Designing a minibinder against a putative zinc protease from Xanthomonadales

The target was a putative ATP-dependent zinc protease domain-containing protein from Xanthomonadales, and the sequence used may represent one domain of it. Its binding site combined a patch of strands bearing aromatic side chains, a neighboring loop, and a long C-terminal tail rich in proline and methionine.

Target sequence: METTVVLGWREWVALPGLGIEAVRAKVDSGARTSALHVDAQWRFHEQGAPWVGFRVTPGTRCQAAVEAAAPIRDERVVTDSGGHRTLRTFLRTTLVLGGVEREIEINLAQRQGMLFPMLLGRTAMARAFTVDPSRSFLHGRARPHVALPPSMPGMPLP

Starting minibinder, 88 residues: DEVDFLLGVFEVLEALVTDPEQQFFARRMINLLERVKRAAEYELSPEERREIRRYVRRNARRFLRGYRAFGVDVDEARRRGRERARRR

Co-folded model of the target and the binder:
Amino acid sequence: METTVVLGWREWVALPGLGIEAVRAKVDSGARTSALHVDAQWRFHEQGAPWVGFRVTPGTRCQAAVEAAAPIRDERVVTDSGGHRTLRTFLRTTLVLGGVEREIEINLAQRQGMLFPMLLGRTAMARAFTVDPSRSFLHGRARPHVALPPSMPGMPLP
Amino acid sequence: DEVDFLLGVFEVLEALVTDPEQQFFARRMINLLERVKRAAEYELSPEERREIRRYVRRNARRFLRGYRAFGVDVDEARRRGRERARRR
């Protein structure tokens, strides 16, 4: 990458493959992989493949929670900054931020009371972004053409 | 308007079902339809309008088949959804 986009320490991020037009995120350079804090999650199958459904509150006042789903790509143990180890579901989706579109990997964490539902880890930022810790929300909200998830599974048939 | 009709239908379905998973799928359609309504603020091209309409119809049809398969009264939801759409 010849140039990078400067981020504040917190930004609004779009995850159009999940139908999330804006979610409040902060930079977490201490983490390899980005994380999305969800209110609830549950597993289901679509055409025999495993999927995770989840609910995200995007972090804006008066914003309704978003119900999203994605194929499960992996499950791995993640150690948090406090040393606690948990098994987390991983998915891949498109990040849109600061005019950059890239595929990233995220893990799902179920925790209450988070001011920033999304944490941007090193793999999401590498070679695309740098951070100015004195600034915030430099890029505003992304305005994608209608966010249409590429796959939108319905209820599994009985 | 088709979007308002479908919004009404899935809002009724969410209220009719008590299973959280069935409510989750209804809310997914509601989320999509609300995004489609907001997009009208952006002045869509004819090609974009066709793509969105096809996507919405395809997914709504598939979701409704799912509810029917679980014994939910989809016909009642369509009747009440039509009524809700008139009140918008």

All structures and binding outcomes described here were predicted by computation, and none was measured in an experiment.

In the starting model, binder helix 2 lay against the strands, with its Phe24 on target Trp42 and its Phe25 on target Phe44. Helix 3 followed the target tail from Val146 to Pro158. Each candidate carried a few replacements in the binder and was compared with the current lead, the best design up to that point, from which it was made.

1. The pair p.Arg28Leu/p.Phe70His was predicted to stabilize the complex greatly. On binder helix 2, Arg28 had touched target Glu67 and Met152 and hydrogen-bonded to the Pro153 backbone, whereas leucine settled against target Glu67, Ala68 and Ala69. On helix 3, His70 kept phenylalanine's contacts with target Met155 and Pro158 and added a hydrogen bond to the Pro156 backbone. A compact nonpolar group plausibly suited the alanines, and a polar ring the exposed backbone, though their contributions were not separated. Both replacements were carried forward.

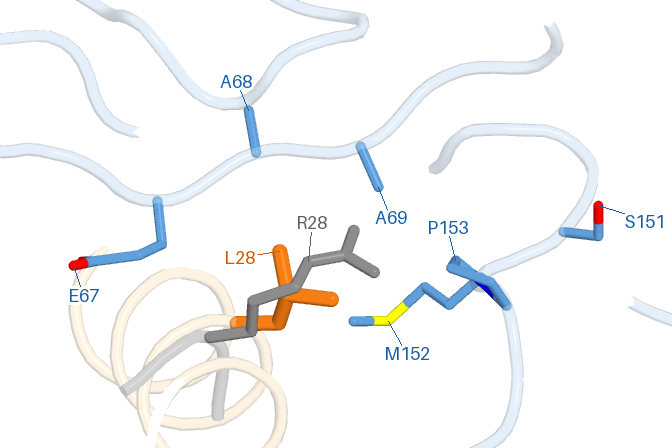
The p.Arg28Leu site, with the old side chain in gray, the new one in orange, and target residues including Glu67, Ala68 and Ala69 in blue. Throughout, dashed lines are the polar contacts of just the one model drawn; only those that persist from model to model count as bonds in the text.

2. Combining p.Phe25Met/p.Ala39Leu/p.His70Leu was computed to be strongly unfavorable. Binder Phe25 had bridged target Trp42 and Phe44 to the tail, but methionine reached only the tail. Binder Leu70 could not form histidine's hydrogen bond. These losses apparently outweighed the new packing of binder Leu39 against target Val146 and Leu148.

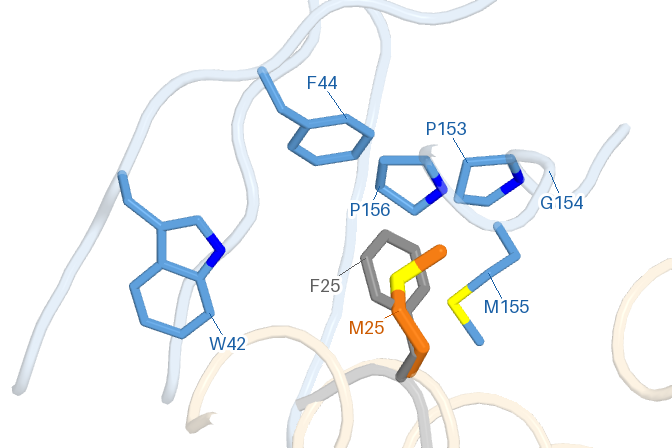
The p.Phe25Met replacement beside target Trp42, Phe44 and Pro153 through Pro156.

3. With p.Phe24Trp/p.Leu28Pro, the complex was predicted to be severely destabilized. Binder Phe24 had rested on target Trp42, Gly53, Glu67 and Ala68, with binder Leu28 alongside. The candidate could not be placed reliably on the target, so its contacts were unknown. Proline may have disrupted helix 2, and tryptophan may have been too bulky.

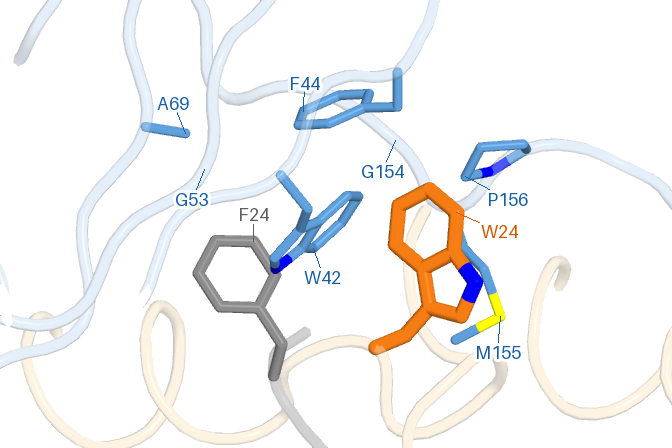
The p.Phe24Trp variant laid onto the earlier design's pose, near target Trp42, Phe44 and Gly53.

4. The set p.Asn31Gln/p.Gly66Ala/p.Arg78Glu was predicted to be neutral. On binder helix 2, Gln31 exchanged asparagine's hydrogen bond to the target Gly19 backbone for one to the Glu67 backbone, and also touched target Val66. Binder Ala66 made firmer contact with target Met155 than glycine had, while position 78, on helix 4, stayed out of the interface. The current lead was retained.

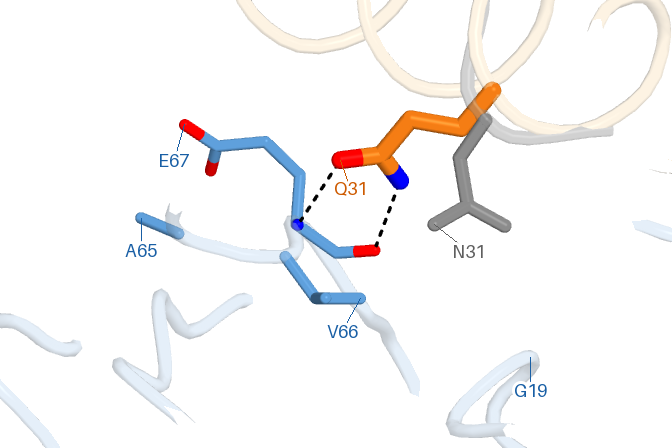
The p.Asn31Gln replacement with target Gly19, Val66 and Glu67.

5. The replacements p.Tyr42Val/p.Gly66Leu were predicted to be beneficial. In a binder loop, Val42 gave up most of tyrosine's contact with target Pro144. On helix 3, where glycine had only grazed target Met155, Leu66 lay against target Gly154, Met155 and Leu157. Covering this nonpolar stretch seemed the likelier source of the gain, although neither change was tested alone. This candidate became the current lead.

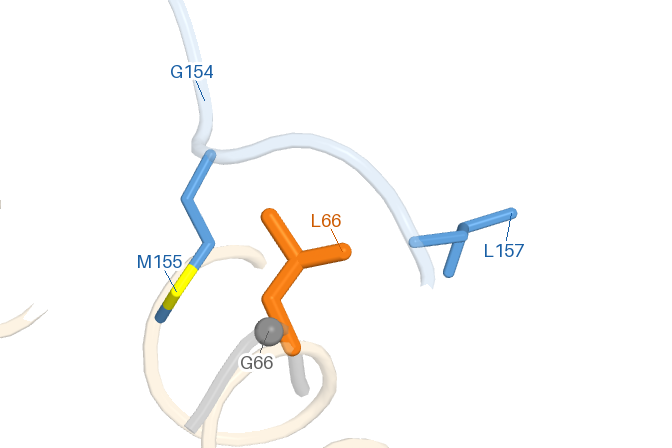
The p.Gly66Leu replacement beside target Gly154, Met155 and Leu157.

6. Introducing p.Thr18Ser/p.Asn31Gln was predicted to be highly deleterious. Binder loop position 18 had no persistent target contact with either side chain. Gln31 kept the hydrogen bond that asparagine now made to the target Glu67 backbone and added packing on target Val66 and Glu67. However, the binder shifted, separating its Phe25 from target Gly154 and its Val36 from target Val146. The local contacts did not explain that shift.

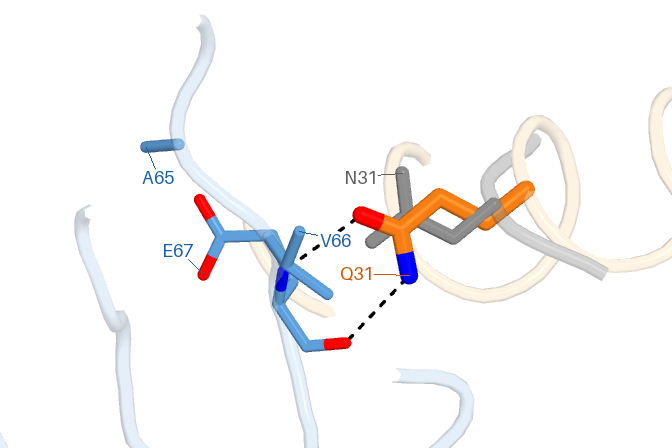
The p.Asn31Gln replacement next to target Ala65, Val66 and Glu67.

7. Together, p.Glu21Met/p.Asn31Gln/p.Asn59Glu were computed to be favorable. On binder helix 2, Glu21 had only brushed target Pro156, but methionine reached target Trp42 and Phe44, whose rings plausibly suited a flexible, sulfur-containing chain. Binder Gln31 preserved the bond to the target Glu67 backbone. On helix 3, Glu59 kept a bond to the target Met152 backbone and traded a hydrogen bond with target Ser151 for packing. All three replacements passed into the current lead.

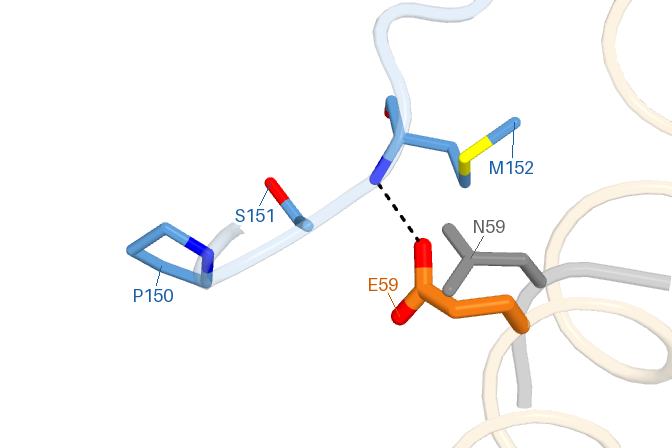
The p.Asn59Glu replacement alongside target Pro150, Ser151 and Met152.

8. The pair p.Arg35Phe/p.Val42Leu was predicted to destabilize the complex. On binder helix 2, Arg35 had lain against target Gly19 and Glu21. Phenylalanine left the glycine and spread onto target Pro144, Val146 and Pro150, while binder Leu42 touched target Pro144 as valine had. The wider nonpolar contact may not have compensated for removing a positive charge beside the target's Glu21.

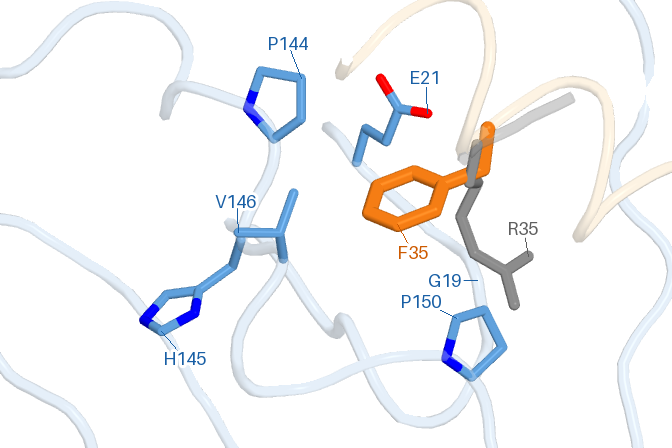
The p.Arg35Phe replacement among target Gly19, Glu21, Pro144, Val146 and Pro150.

9. For p.Leu6Tyr/p.His70Asn, the predicted effect was neutral. Position 6, on binder helix 1, made no lasting target contact before or after. Binder Asn70 reproduced histidine's packing on target Met155 and Pro158 and its hydrogen bond to the Pro156 backbone, suggesting that a hydrogen-bonding group mattered more here than a ring. Neither replacement was kept.

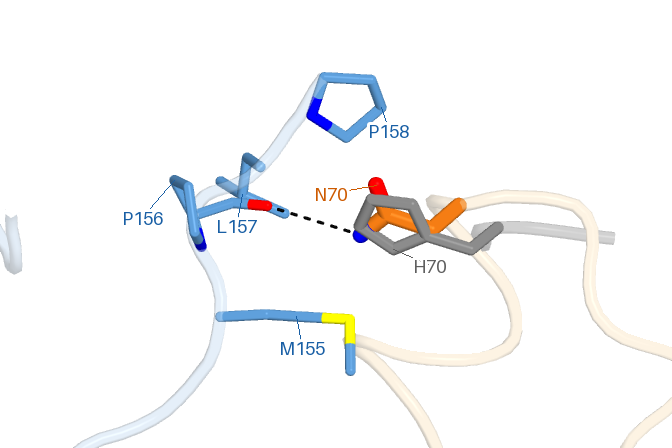
The p.His70Asn replacement beside target Met155 through Pro158.

10. The candidate with p.Gln31His/p.His70Phe was computed to be unfavorable. Binder His31 made the same kinds of contact with target Glu67 as glutamine had. Binder Phe70 touched target Met155, Leu157 and Pro158 but could not bond to the Pro156 backbone. That missing bond offered a plausible explanation, along with lost packing between binder Leu66 and target Met155.

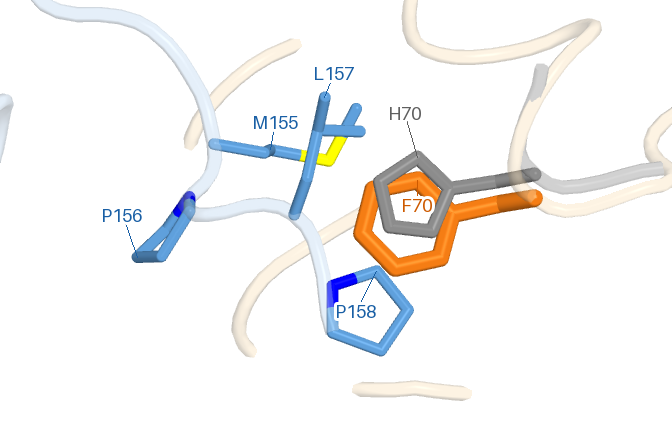
The p.His70Phe replacement with target Met155, Pro156, Leu157 and Pro158.

11. Making p.Met21Asp/p.Gln31Trp was predicted to destabilize the complex greatly. No dependable arrangement of the two proteins emerged, leaving only the old contacts to reason from. Aspartate put a short, charged group where methionine had met target Trp42 and Phe44, and tryptophan may have crowded the target strand around Glu67. Either could have been responsible.

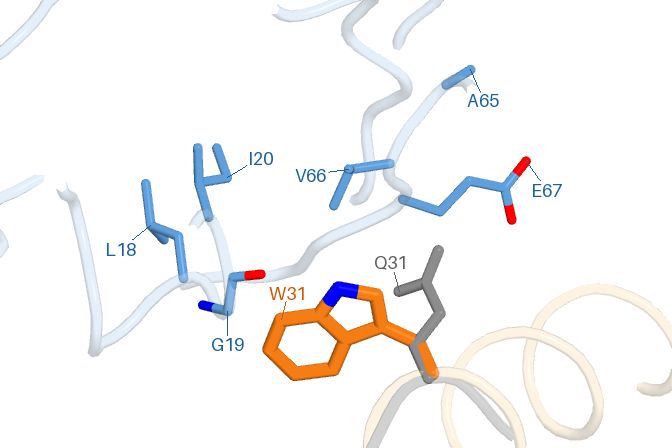
The p.Gln31Trp variant superimposed on the earlier design's pose, near target Gly19, Val66 and Glu67.

12. The combination p.Met21Val/p.Ala69Val was predicted to be deleterious. Binder Val21 no longer reached target Trp42 or Phe44 and only skimmed target Met155, and binder Phe24 also lost target Phe44. On helix 3, Val69 touched target Pro158 just as alanine had. Position 21 therefore seemed to need length as well as nonpolar character, though valine's weak preference for helices could have counted at both sites.

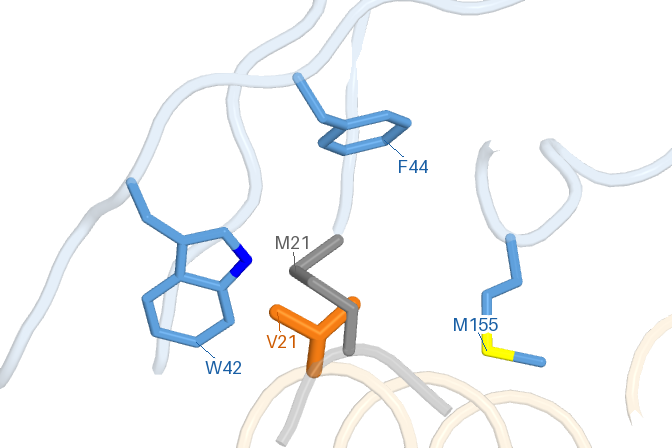
The p.Met21Val replacement near target Trp42, Phe44 and Met155.

13. The triple replacement p.Met21Gln/p.Val42Glu/p.His70Phe was computed to be very unfavorable. Binder Gln21, although close to methionine in length, made only glancing contact with target Phe44 and Pro156, perhaps because its amide preferred water. Binder Glu42 lost valine's contact with target Pro144, and binder Phe70 again lacked the backbone hydrogen bond. With three regions affected at once, the cost could not be assigned to one.

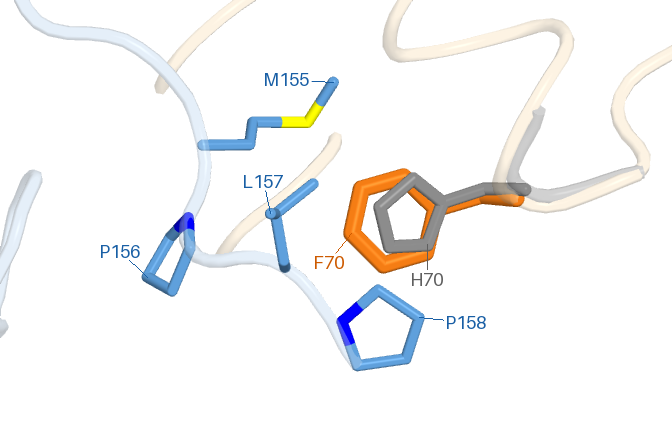
The p.His70Phe replacement against the target tail from Met155 to Pro158.

14. The changes p.Arg35Lys/p.Tyr55Phe were predicted to be strongly deleterious. Binder Lys35 kept the positive charge but left target Gly19 and Glu21 for Val146. On helix 3, Phe55 retained tyrosine's packing on target Leu148, Pro149 and Met152, yet had no hydroxyl to bond to the Pro149 backbone. Both changes were chemically conservative, which suggested that arginine's particular reach and shape, the tyrosine hydroxyl, or both were important.

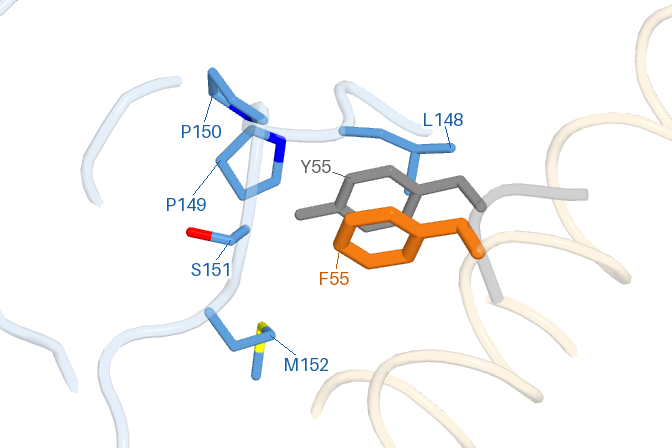
The p.Tyr55Phe replacement beside target Leu148 through Met152.

15. With p.Leu28Tyr/p.Arg58Met, a large destabilization was predicted. Binder Tyr28 kept leucine's contact with target Ala68 and added target Glu67 and Met152, but its helix 2 neighbors Phe24, Phe25 and Leu32 each lost a contact, possibly through crowding. On helix 3, Met58 gave up arginine's hydrogen bond to the target Pro150 backbone and scarcely reached target Ser151.

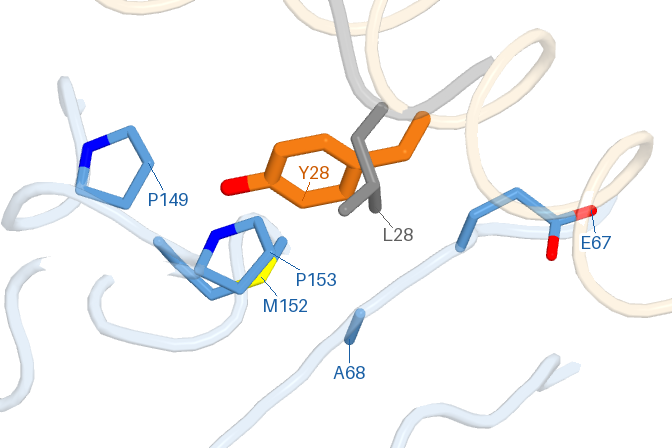
The p.Leu28Tyr replacement among target Glu67, Ala68, Met152 and Pro153.

16. The set p.Gly8Ala/p.Tyr55Arg/p.His70Ala was computed to be unfavorable. Position 8, on binder helix 1, remained outside the interface. Binder Arg55 kept only target Leu148 among tyrosine's partners, and binder Ala70 made no consistent contact at all. Both positions lost their hydrogen bonds to the tail backbone, as did binder Arg58, which probably accounted for the decline.

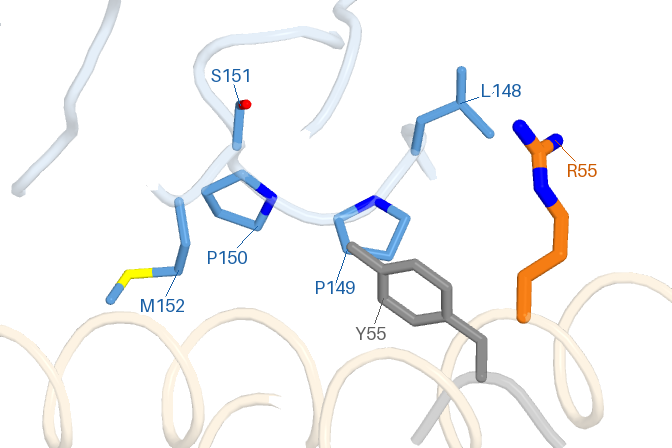
The p.Tyr55Arg replacement near target Leu148, Pro149 and Met152.

17. Applying p.Phe25Tyr/p.Met29Val/p.Ala39Leu was predicted to destabilize the complex. All three lay on binder helix 2. Tyr25 gained a hydrogen bond to the target Gly154 backbone but lost target Phe44, while binder Met21 lost target Trp42. Binder Val29, like methionine, hardly met target Met152, and binder Leu39 leaned on target Pro144. The new bond seemingly did not repay the reduced packing on the aromatic patch.

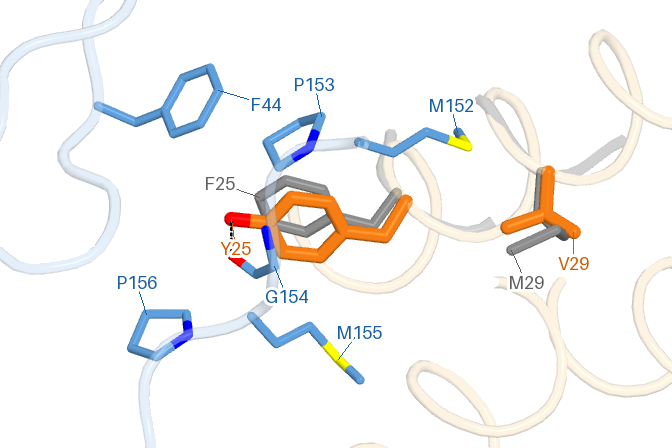
The p.Phe25Tyr/p.Met29Val replacements with target Phe44 and Met152 through Pro156.

The best design overall was candidate 7, whose complex was predicted to be far more stable than that of the starting design. It carried p.Glu21Met/p.Leu28 and the other changes accumulated from candidates 1, 5 and 7, in full p.Glu21Met/p.Arg28Leu/p.Asn31Gln/p.Tyr42Val/p.Asn59Glu/p.Gly66Leu/p.Phe70His, and its interface was modelled with confidence.

Final sequence: DEVDFLLGVFEVLEALVTDPMQQFFARLMIQLLERVKRAAEVELSPEERREIRRYVRREARRFLRLYRAHGVDVDEARRRGRERARRR

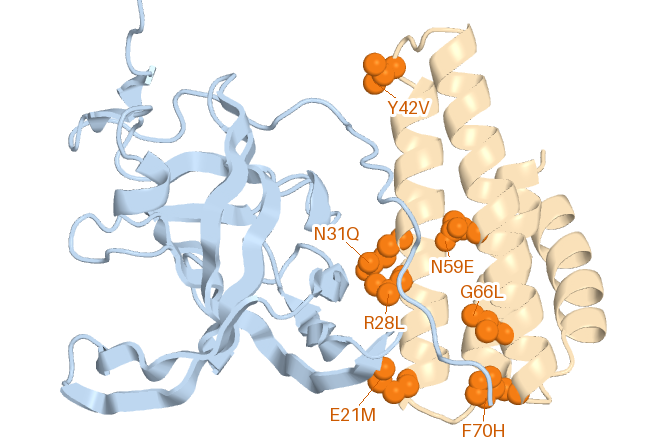
The whole final complex, with the target in pale blue, the binder in pale orange, and side chains that differ from the start as orange spheres.

Because every candidate combined replacements, the preferences at individual positions remained inferences. Against the target strands, the predictions favored a nonpolar face on binder helix 2: a long, flexible methionine at position 21 and phenylalanines at 24 and 25 around target Trp42 and Phe44, with a compact leucine at 28 over target Ala68. At binder position 31, either asparagine or glutamine could bond to the target backbone. They also favored keeping binder Arg35 beside target Glu21, which formed a salt bridge with binder Arg38.

Along the target tail, the predictions favored nonpolar packing combined with hydrogen bonds to the backbone. Binder Phe63 and Leu66 covered the stretch around target Met152 and Met155, while binder Tyr55, Arg58, Glu59, Arg62 and a histidine or asparagine at 70 supplied the bonds. They argued against short or polar side chains at binder position 21, proline or a large ring at 28, anything at 25 that lost target Phe44, and replacements at 55, 58 or 70 that gave up a hydrogen bond to the tail.